# Fitting a nanobody to a BON domain-containing protein

A cysteine on a helix marks the binding site on this target, a BON domain-containing protein from Planctomycetota. Hydrophobic helical residues surround it, and charged side chains line the edges of the site.

Target sequence: MDLRIQDRASKQIAECVERLVRSRTGGRIRNLKVEVTNREIILSGRTTTYYDKQLATHAALAALEDFSLTNEIEVC

Starting nanobody (VHH): QLQLVESGGGLVQAGGSMRLSCAASRNSPLLYMGWHRQAPGKQRELVAKIVLTLIIYADSVKGRFTISRDNTKNTVYLQMNSLKVEDTAVYYCAAFSDSTIERYWGQGTQVTVSS

The predicted pose of the binder on its target:
Amino acid sequence: MDLRIQDRASKQIAECVERLVRSRTGGRIRNLKVEVTNREIILSGRTTTYYDKQLATHAALAALEDFSLTNEIEVC
Amino acid sequence: QLQLVESGGGLVQAGGSMRLSCAASRNSPLLYMGWHRQAPGKQRELVAKIVLTLIIYADSVKGRFTISRDNTKNTVYLQMNSLKVEDTAVYYCAAFSDSTIERYWGQGTQVTVSS
């Protein structure tokens, strides 16, 4: 498999998940970053409520429930 | 707006083969297309999906099922070989639209594997 094709797909997936999370959380997660590697999703950023952090998890898994998710969003 | 039209399904003997098809009603950008299934009394589970160029299979079907996609027809196929009784379920086509950021489901097609 061409590694360049895999990298582009992972970037496109990350961009789609980022749009979904931003939409569902009303943009309340600051410095939101989504990383996708193979079947792994890593979310990071800052927010003020656990509700928004949980909503980000639900949004990402609603699209890609078969991916492994690590939610590193800080609640502060 | 987006509609998924499944075809295929039916009754087959264990060890047999069957092919499912699903066509999207519009040629819009889709993050993924794939198949889920729901057996009686169980939750709907992933069978296989194509996320852009990444192909994902449930462990229970690896080596027996093959998913493929014809992007010119916005159609996904599921070739099911070496069918087992435990593969009996309603199979649902799923697609996720990149533009609406929503998942869409087909109506489902029954696959029944008899021993």

All structures and binding changes here come from computational prediction, not measurement. Residues are numbered sequentially along each chain, without an antibody scheme, which makes that target cysteine C16. Every mutation is in the binder, and each design is compared with the working design, the best one so far.

## L31->R

Q: What does L31->R in CDR1 do to the starting design?

A: Computed binding goes down sharply, so L31 stays. The leucine rests against target I13 and C16, whereas the arginine variant cannot be placed reliably on the target. Burying a charge against this nonpolar patch is probably too costly.

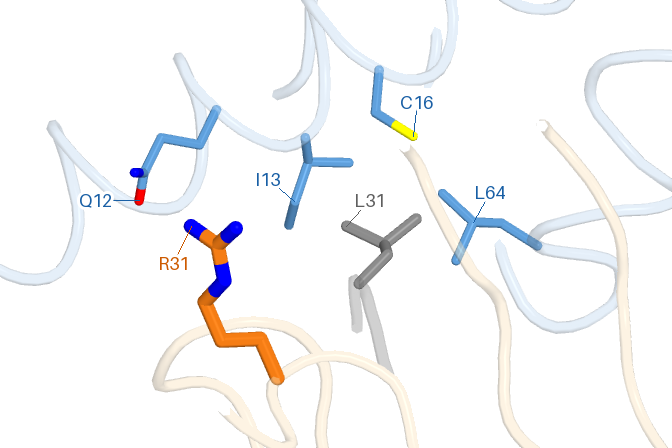
L31->R laid onto the earlier design's pose, with the old side chain gray, the new one orange, and target Q12, I13, C16 and L64 blue. The close-ups each come from a single predicted structure, whose polar contacts are dashed; the text counts only contacts that most of the models share.

## L52->V

Q: How does the design fare with L52->V in CDR2?

A: It is a better predicted binder and becomes the working design. Leucine touches target A9, Q12 and I13, while the shorter valine keeps A9 and Q12. Binder T53 also loses target I5. Valine may sit more comfortably against the helix, but lost contacts alone do not explain the gain.

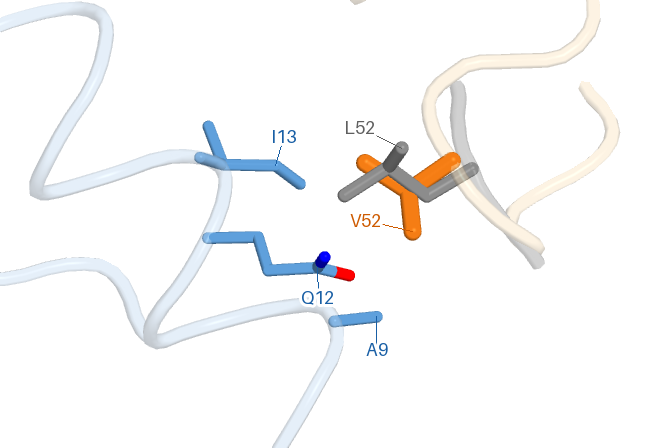
L52->V beside target A9, Q12 and I13.

## I56->E

Q: What follows when I56->E puts an acid in CDR2?

A: Predicted binding is greatly reduced, and the mutation is dropped. Isoleucine lies against target R39, and no dependable complex emerges with glutamate. Although an acid could pair with arginine, this position may need nonpolar surface, and nearby target D66 could repel the charge.

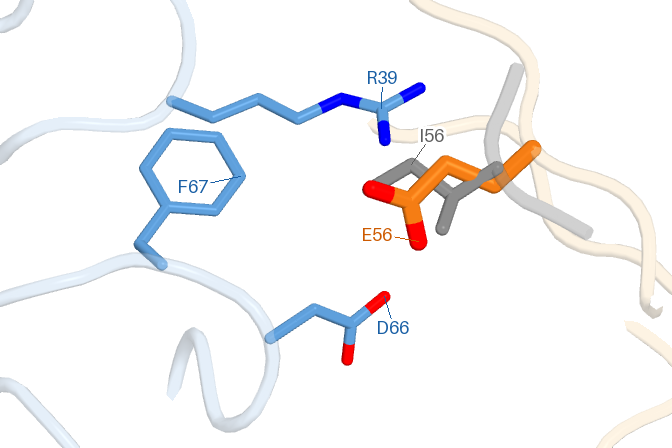
I56->E with target R39, D66 and F67.

## V51->A + F96->I

Q: What is the effect of shrinking two side chains with V51->A + F96->I?

A: The pair is predicted to be strongly deleterious and is set aside. Binder V51 in CDR2 covers target I13 and L64, and F96 in CDR3 covers target C16 and A63. The variant has no convincing docked position. Smaller residues plausibly leave the hydrophobic center underfilled, though the blame cannot be divided between them.

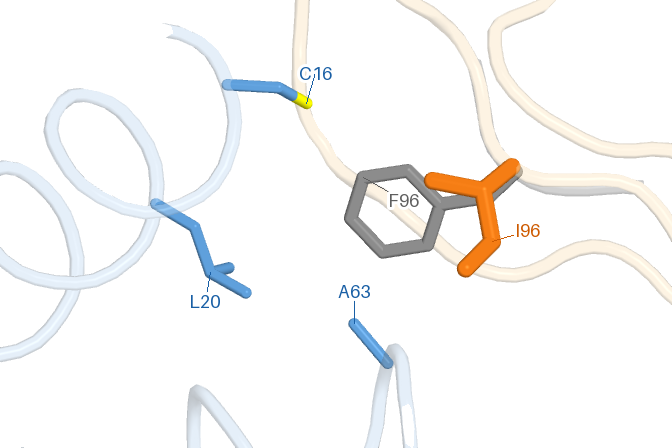
F96->I laid onto the earlier design's pose, near target C16, L20 and A63.

## Y32->F

Q: Does removing a CDR1 hydroxyl with Y32->F matter?

A: Predicted binding is essentially unchanged, and the working design keeps Y32. Tyrosine hydrogen-bonds to the backbone of target A63 and leans on L64, while phenylalanine only grazes both. Binder K49 gains contact with target D66, and binder V51 with target F67, which may offset the loss.

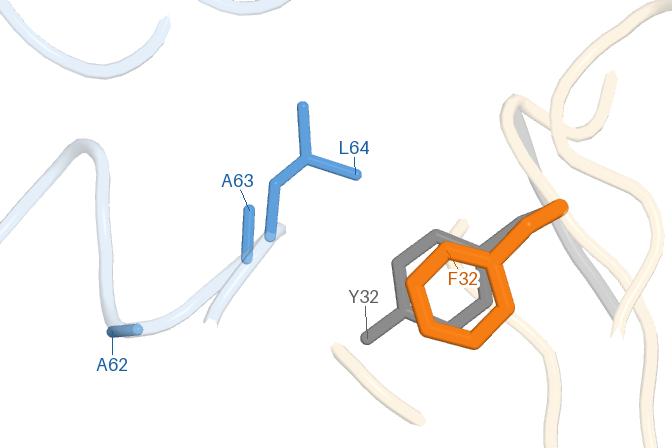
Y32->F next to target A62, A63 and L64.

## V52->Y

Q: How does an aromatic ring, V52->Y, compare with valine?

A: The mutation is predicted to be neutral, so V52 remains. Valine meets target A9 and Q12, and tyrosine meets Q12 and I13. Contact with target F67 passes from binder L54 to I56. There seems to be room for a large residue, so size alone is unlikely to explain valine's advantage over leucine.

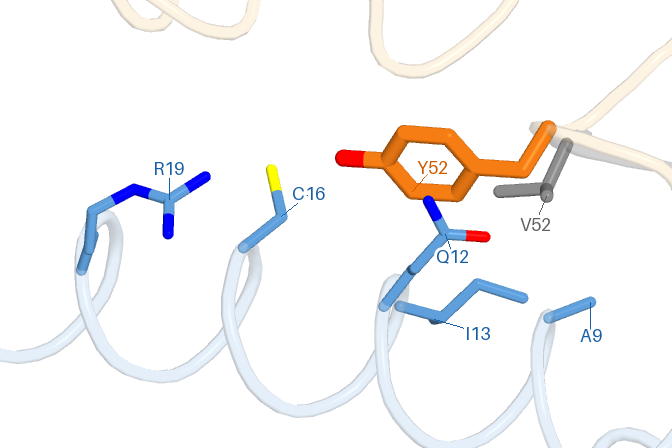
V52->Y along target A9, Q12, I13, C16 and R19.

## V51->T

Q: What happens with V51->T, which swaps a methyl for a hydroxyl?

A: This design is a much poorer predicted binder and is discarded. Valine nestles against target I13 and L64, but with threonine the binder's placement becomes uncertain. Because the two residues have nearly the same shape, polarity is the likely cause: a hydroxyl here would give up water to face hydrocarbon side chains.

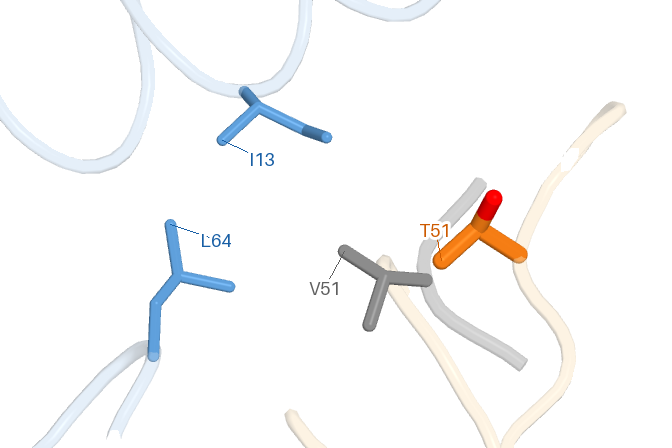
V51->T facing target I13 and L64.

## D98->R

Q: What does reversing a CDR3 charge with D98->R do?

A: Computed binding goes up, and R98 is carried forward. Aspartate touches target C16 and forms a salt bridge with R19. Arginine keeps the C16 contact and makes a backbone hydrogen bond to R19, while binder V51 and I56 both reach target F67. The salt bridge appears dispensable, and the gain may reflect better seating across the interface.

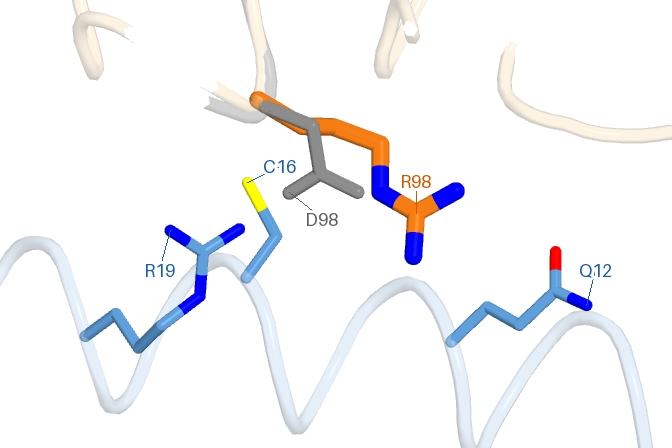
D98->R among target Q12, C16 and R19.

## F96->Y

Q: How does adding a hydroxyl through F96->Y affect the design?

A: Predicted binding is reduced, so F96 is retained. Phenylalanine contacts target C16, L20 and A63, and tyrosine loses L20. The polar tip probably suits this nonpolar surface less well and shifts the ring.

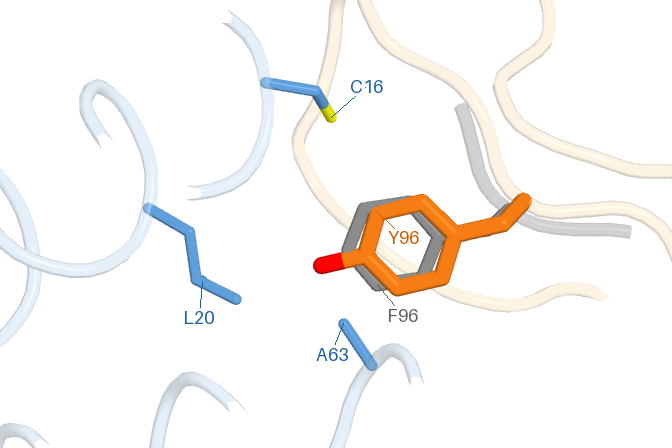
F96->Y against target C16, L20 and A63.

## R103->A

Q: What comes of trimming a CDR3 arginine with R103->A?

A: Computed binding holds about level, and the working design keeps R103. Arginine hydrogen-bonds to the backbone of target A62 and pairs with E65. Alanine makes no lasting contact, and binder Y32 loses target L64. Those polar links may add little, perhaps because water serves the same groups almost as well.

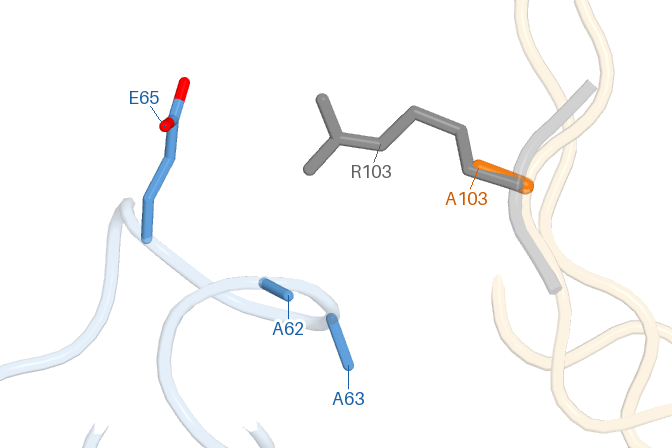
R103->A near target A62, A63 and E65.

## L31->F

Q: How does a larger hydrophobic residue, L31->F, fare in CDR1?

A: It is predicted to be highly deleterious and is not kept. Leucine now touches target I13, C16 and L64, and phenylalanine adds A63. However, binder Y32 loses target L64, and binder V51 loses target F67. The ring may crowd its neighbors out of place, so touching more of the target need not mean fitting better.

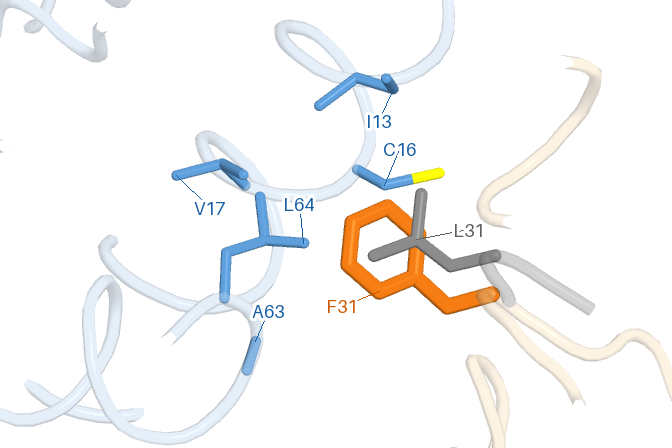
L31->F surrounded by target I13, C16, V17, A63 and L64.

## I56->W

Q: What does the broad ring of I56->W do in CDR2?

A: Predicted binding is improved, and W56 joins the working design. Isoleucine contacts target R39 and F67, whereas tryptophan contacts R39 and D66. Its flat face plausibly makes a good platform for the long arginine side chain.

Other shifts may contribute. Binder Y32 settles against target A63, while framework H36 hydrogen-bonds to target E65 and framework L46 touches it. Binder L31, L54 and R98 lose target L64, F67 and C16, respectively.

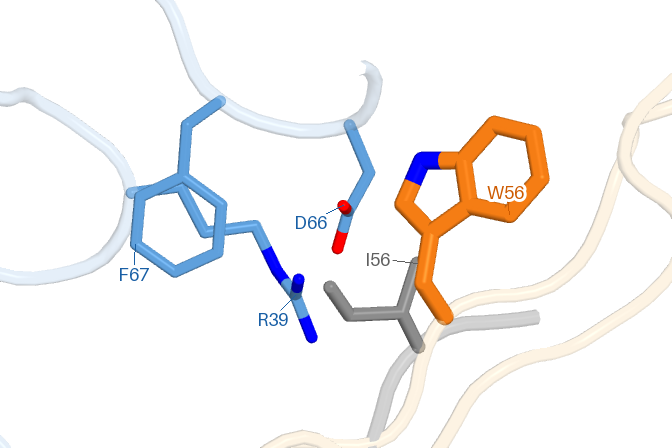
I56->W beside target R39, D66 and F67.

## L31->F + I55->T

Q: What happens when phenylalanine returns with a partner, in L31->F + I55->T?

A: Computed binding drops steeply, and neither mutation is adopted. Binder L31 sits on target I13 and C16, and binder I55 makes a backbone hydrogen bond to target R39. The variant yields no trustworthy arrangement of the two proteins. L31->F was damaging alone and may account for this, leaving the effect of I55->T unknown.

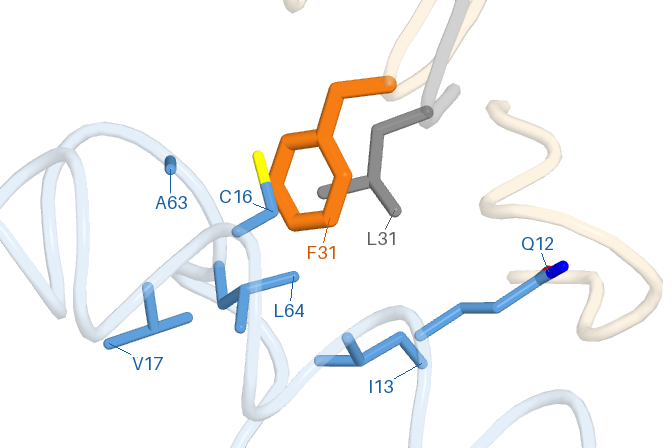
L31->F with target Q12, I13, C16, V17, A63 and L64.

## I55->W + I101->Y

Q: How do two new aromatics, I55->W + I101->Y, perform?

A: The result is a far poorer predicted binder, so both isoleucines stay. W55 keeps the backbone hydrogen bond to target R39 and adds contact with M1. In CDR3, Y101 keeps target R19, L20 and the backbone bond to R24, and adds C16.

Binder L31 gains target L64, but binder Y32 loses its packing against target A63, and binder R98 and R103 lose their hydrogen bonds to target R19 and A62. The added bulk may disturb the loops, though neither mutation is tested alone.

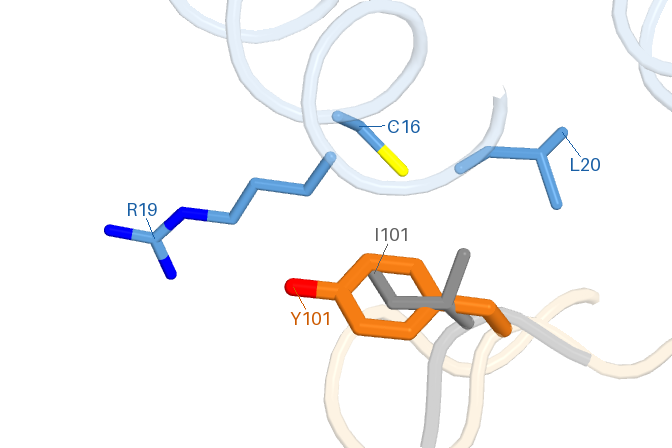
I101->Y alongside target C16, R19 and L20.

## V52->G

Q: What is the result of removing a side chain with V52->G?

A: Computed binding goes down, and valine is kept. V52 now spans target A9, Q12 and I13, while glycine holds on to none of them. Binder V51 loses target L64 and F67, and binder F96 loses target L20. New contacts from binder L31 to target Q12, and from binder R98 and I101 to target C16, apparently do not compensate. A side chain here probably helps steady CDR2 on the helix.

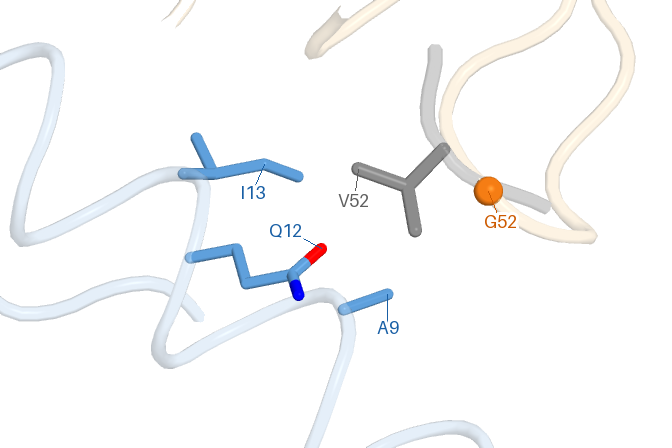
V52->G opposite target A9, Q12 and I13.

## Y32->W + I101->L

Q: How does the design respond to Y32->W + I101->L?

A: The pair is predicted to be beneficial, and both enter the working design. W32 preserves tyrosine's hydrogen bond to the backbone of target A63 but not its packing against A63 and L64. Like isoleucine, L101 lies on target R19 and L20 and makes a backbone bond to R24. Binder K49 loses a hydrogen bond to the backbone of target A63. These contacts do not explain the gain, and neither mutation can be credited separately.

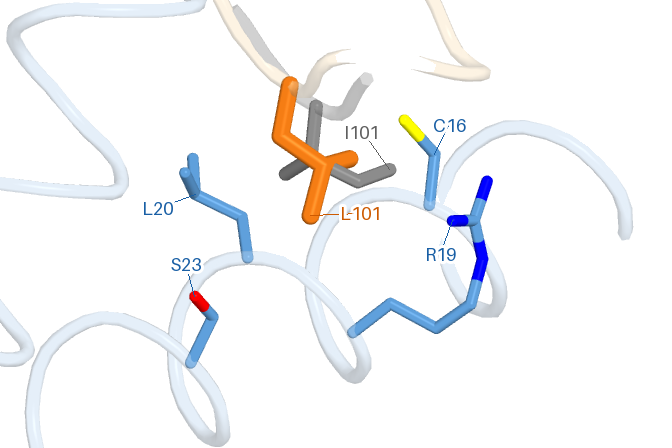
I101->L near target C16, R19, L20 and S23.

## K49->Y

Q: What does exchanging a CDR2 charge for a ring, K49->Y, bring?

A: Predicted binding is severely reduced, so K49 stays. Lysine forms salt bridges with target E65 and D66 and rests against D66. Tyrosine instead touches E65 and hydrogen-bonds to its backbone. Binder L46, V51 and V52 lose target D66, F67 and I13, respectively, although binder L54 gains target A9 and W56 bonds to target D66. This acidic loop likely needs a positive partner.

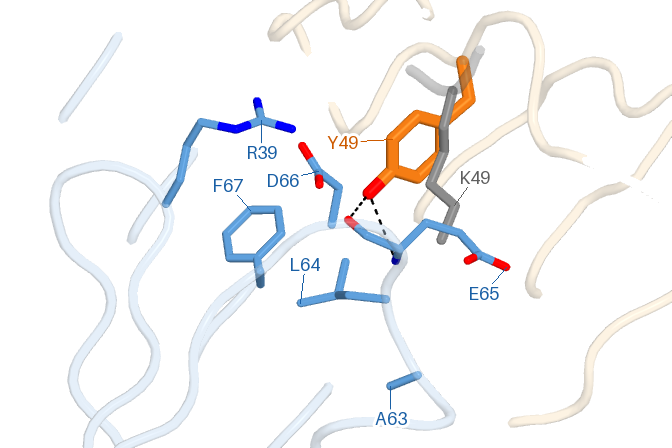
K49->Y with target R39 and the stretch from A63 to F67.

## L101->A

Q: What does shortening a CDR3 side chain with L101->A do?

A: Computed binding falls a long way, and leucine is retained. Alanine keeps the backbone hydrogen bond to target R24 but no longer covers R19 and L20, suggesting that this side-chain packing matters. Farther off, binder H36 and K49 lose their links to target E65, and binder L46 loses target D66. Binder L31 and L54 pick up target L64 and A9.

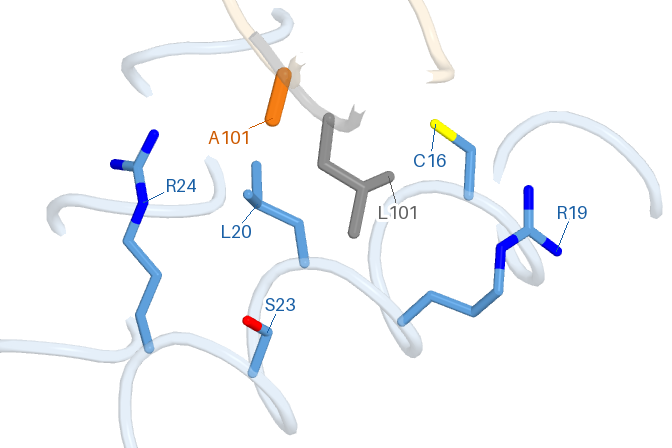
L101->A beside target C16, R19, L20, S23 and R24.

## L31->I + R98->Y

Q: How does L31->I + R98->Y compare with the working design?

A: It is a much poorer predicted binder and is not taken forward. I31 keeps leucine's contact with target C16 but loses I13. Y98 retains target C16 and the backbone bond to R19, adds packing against R19, and gives up arginine's hydrogen bond to Q12. Altered branching at binder position 31, the lost hydrogen bond, or both could be responsible.

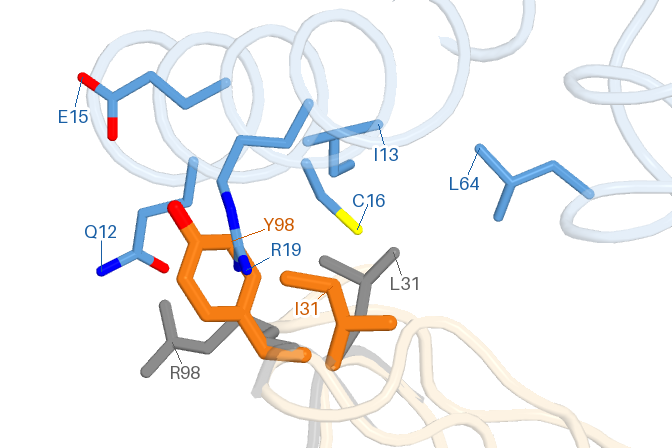
L31->I + R98->Y with target Q12, I13, E15, C16, R19 and L64.

## The resulting design

The best design overall carries Y32->W + L52->V + I56->W + D98->R + I101->L. It is a far better predicted binder than the start, and its interface is modelled with confidence.

Its sequence: QLQLVESGGGLVQAGGSMRLSCAASRNSPLLWMGWHRQAPGKQRELVAKIVVTLIWYADSVKGRFTISRDNTKNTVYLQMNSLKVEDTAVYYCAAFSRSTLERYWGQGTQVTVSS

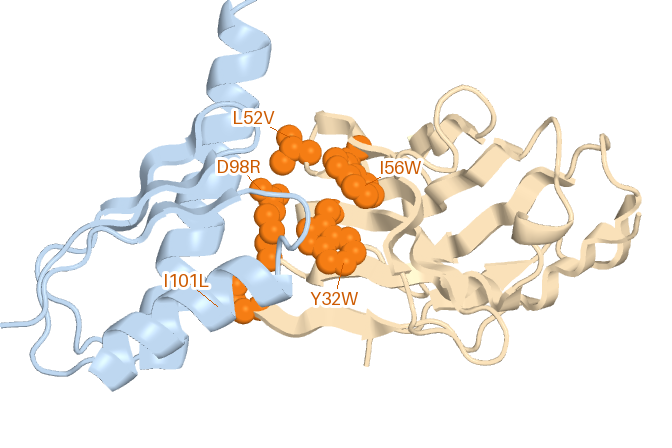
The whole final complex, with the target pale blue, the binder pale orange, and side chains that differ from the start as orange spheres.

## What this target wants from a binder

The predictions favor a closely fitted hydrophobic center. Binder L31, V51 and F96 together cover target I13, C16, L20, A63, L64 and F67, and binder L101 extends that surface across target R19 and L20. Binder position 52 is more permissive, with valine and tyrosine about equal, and leucine and glycine both behind valine.

At the target's loops, the predictions favor a positive binder K49 facing target E65 and D66, and a broad W56 against target R39 and D66. On the helix side, arginine is preferred to aspartate at binder position 98. W32 is supported only together with I101->L, while the Y32 hydroxyl and the R103 side chain appear dispensable where tested.

The predictions argue against charge or an aromatic ring at binder position 31, hydroxyls at 51 and 96, an acid at 56, tyrosine in place of K49, and cutting 52 to glycine or 101 to alanine. Overall, they favor matched shape and polarity over simply touching more of the target.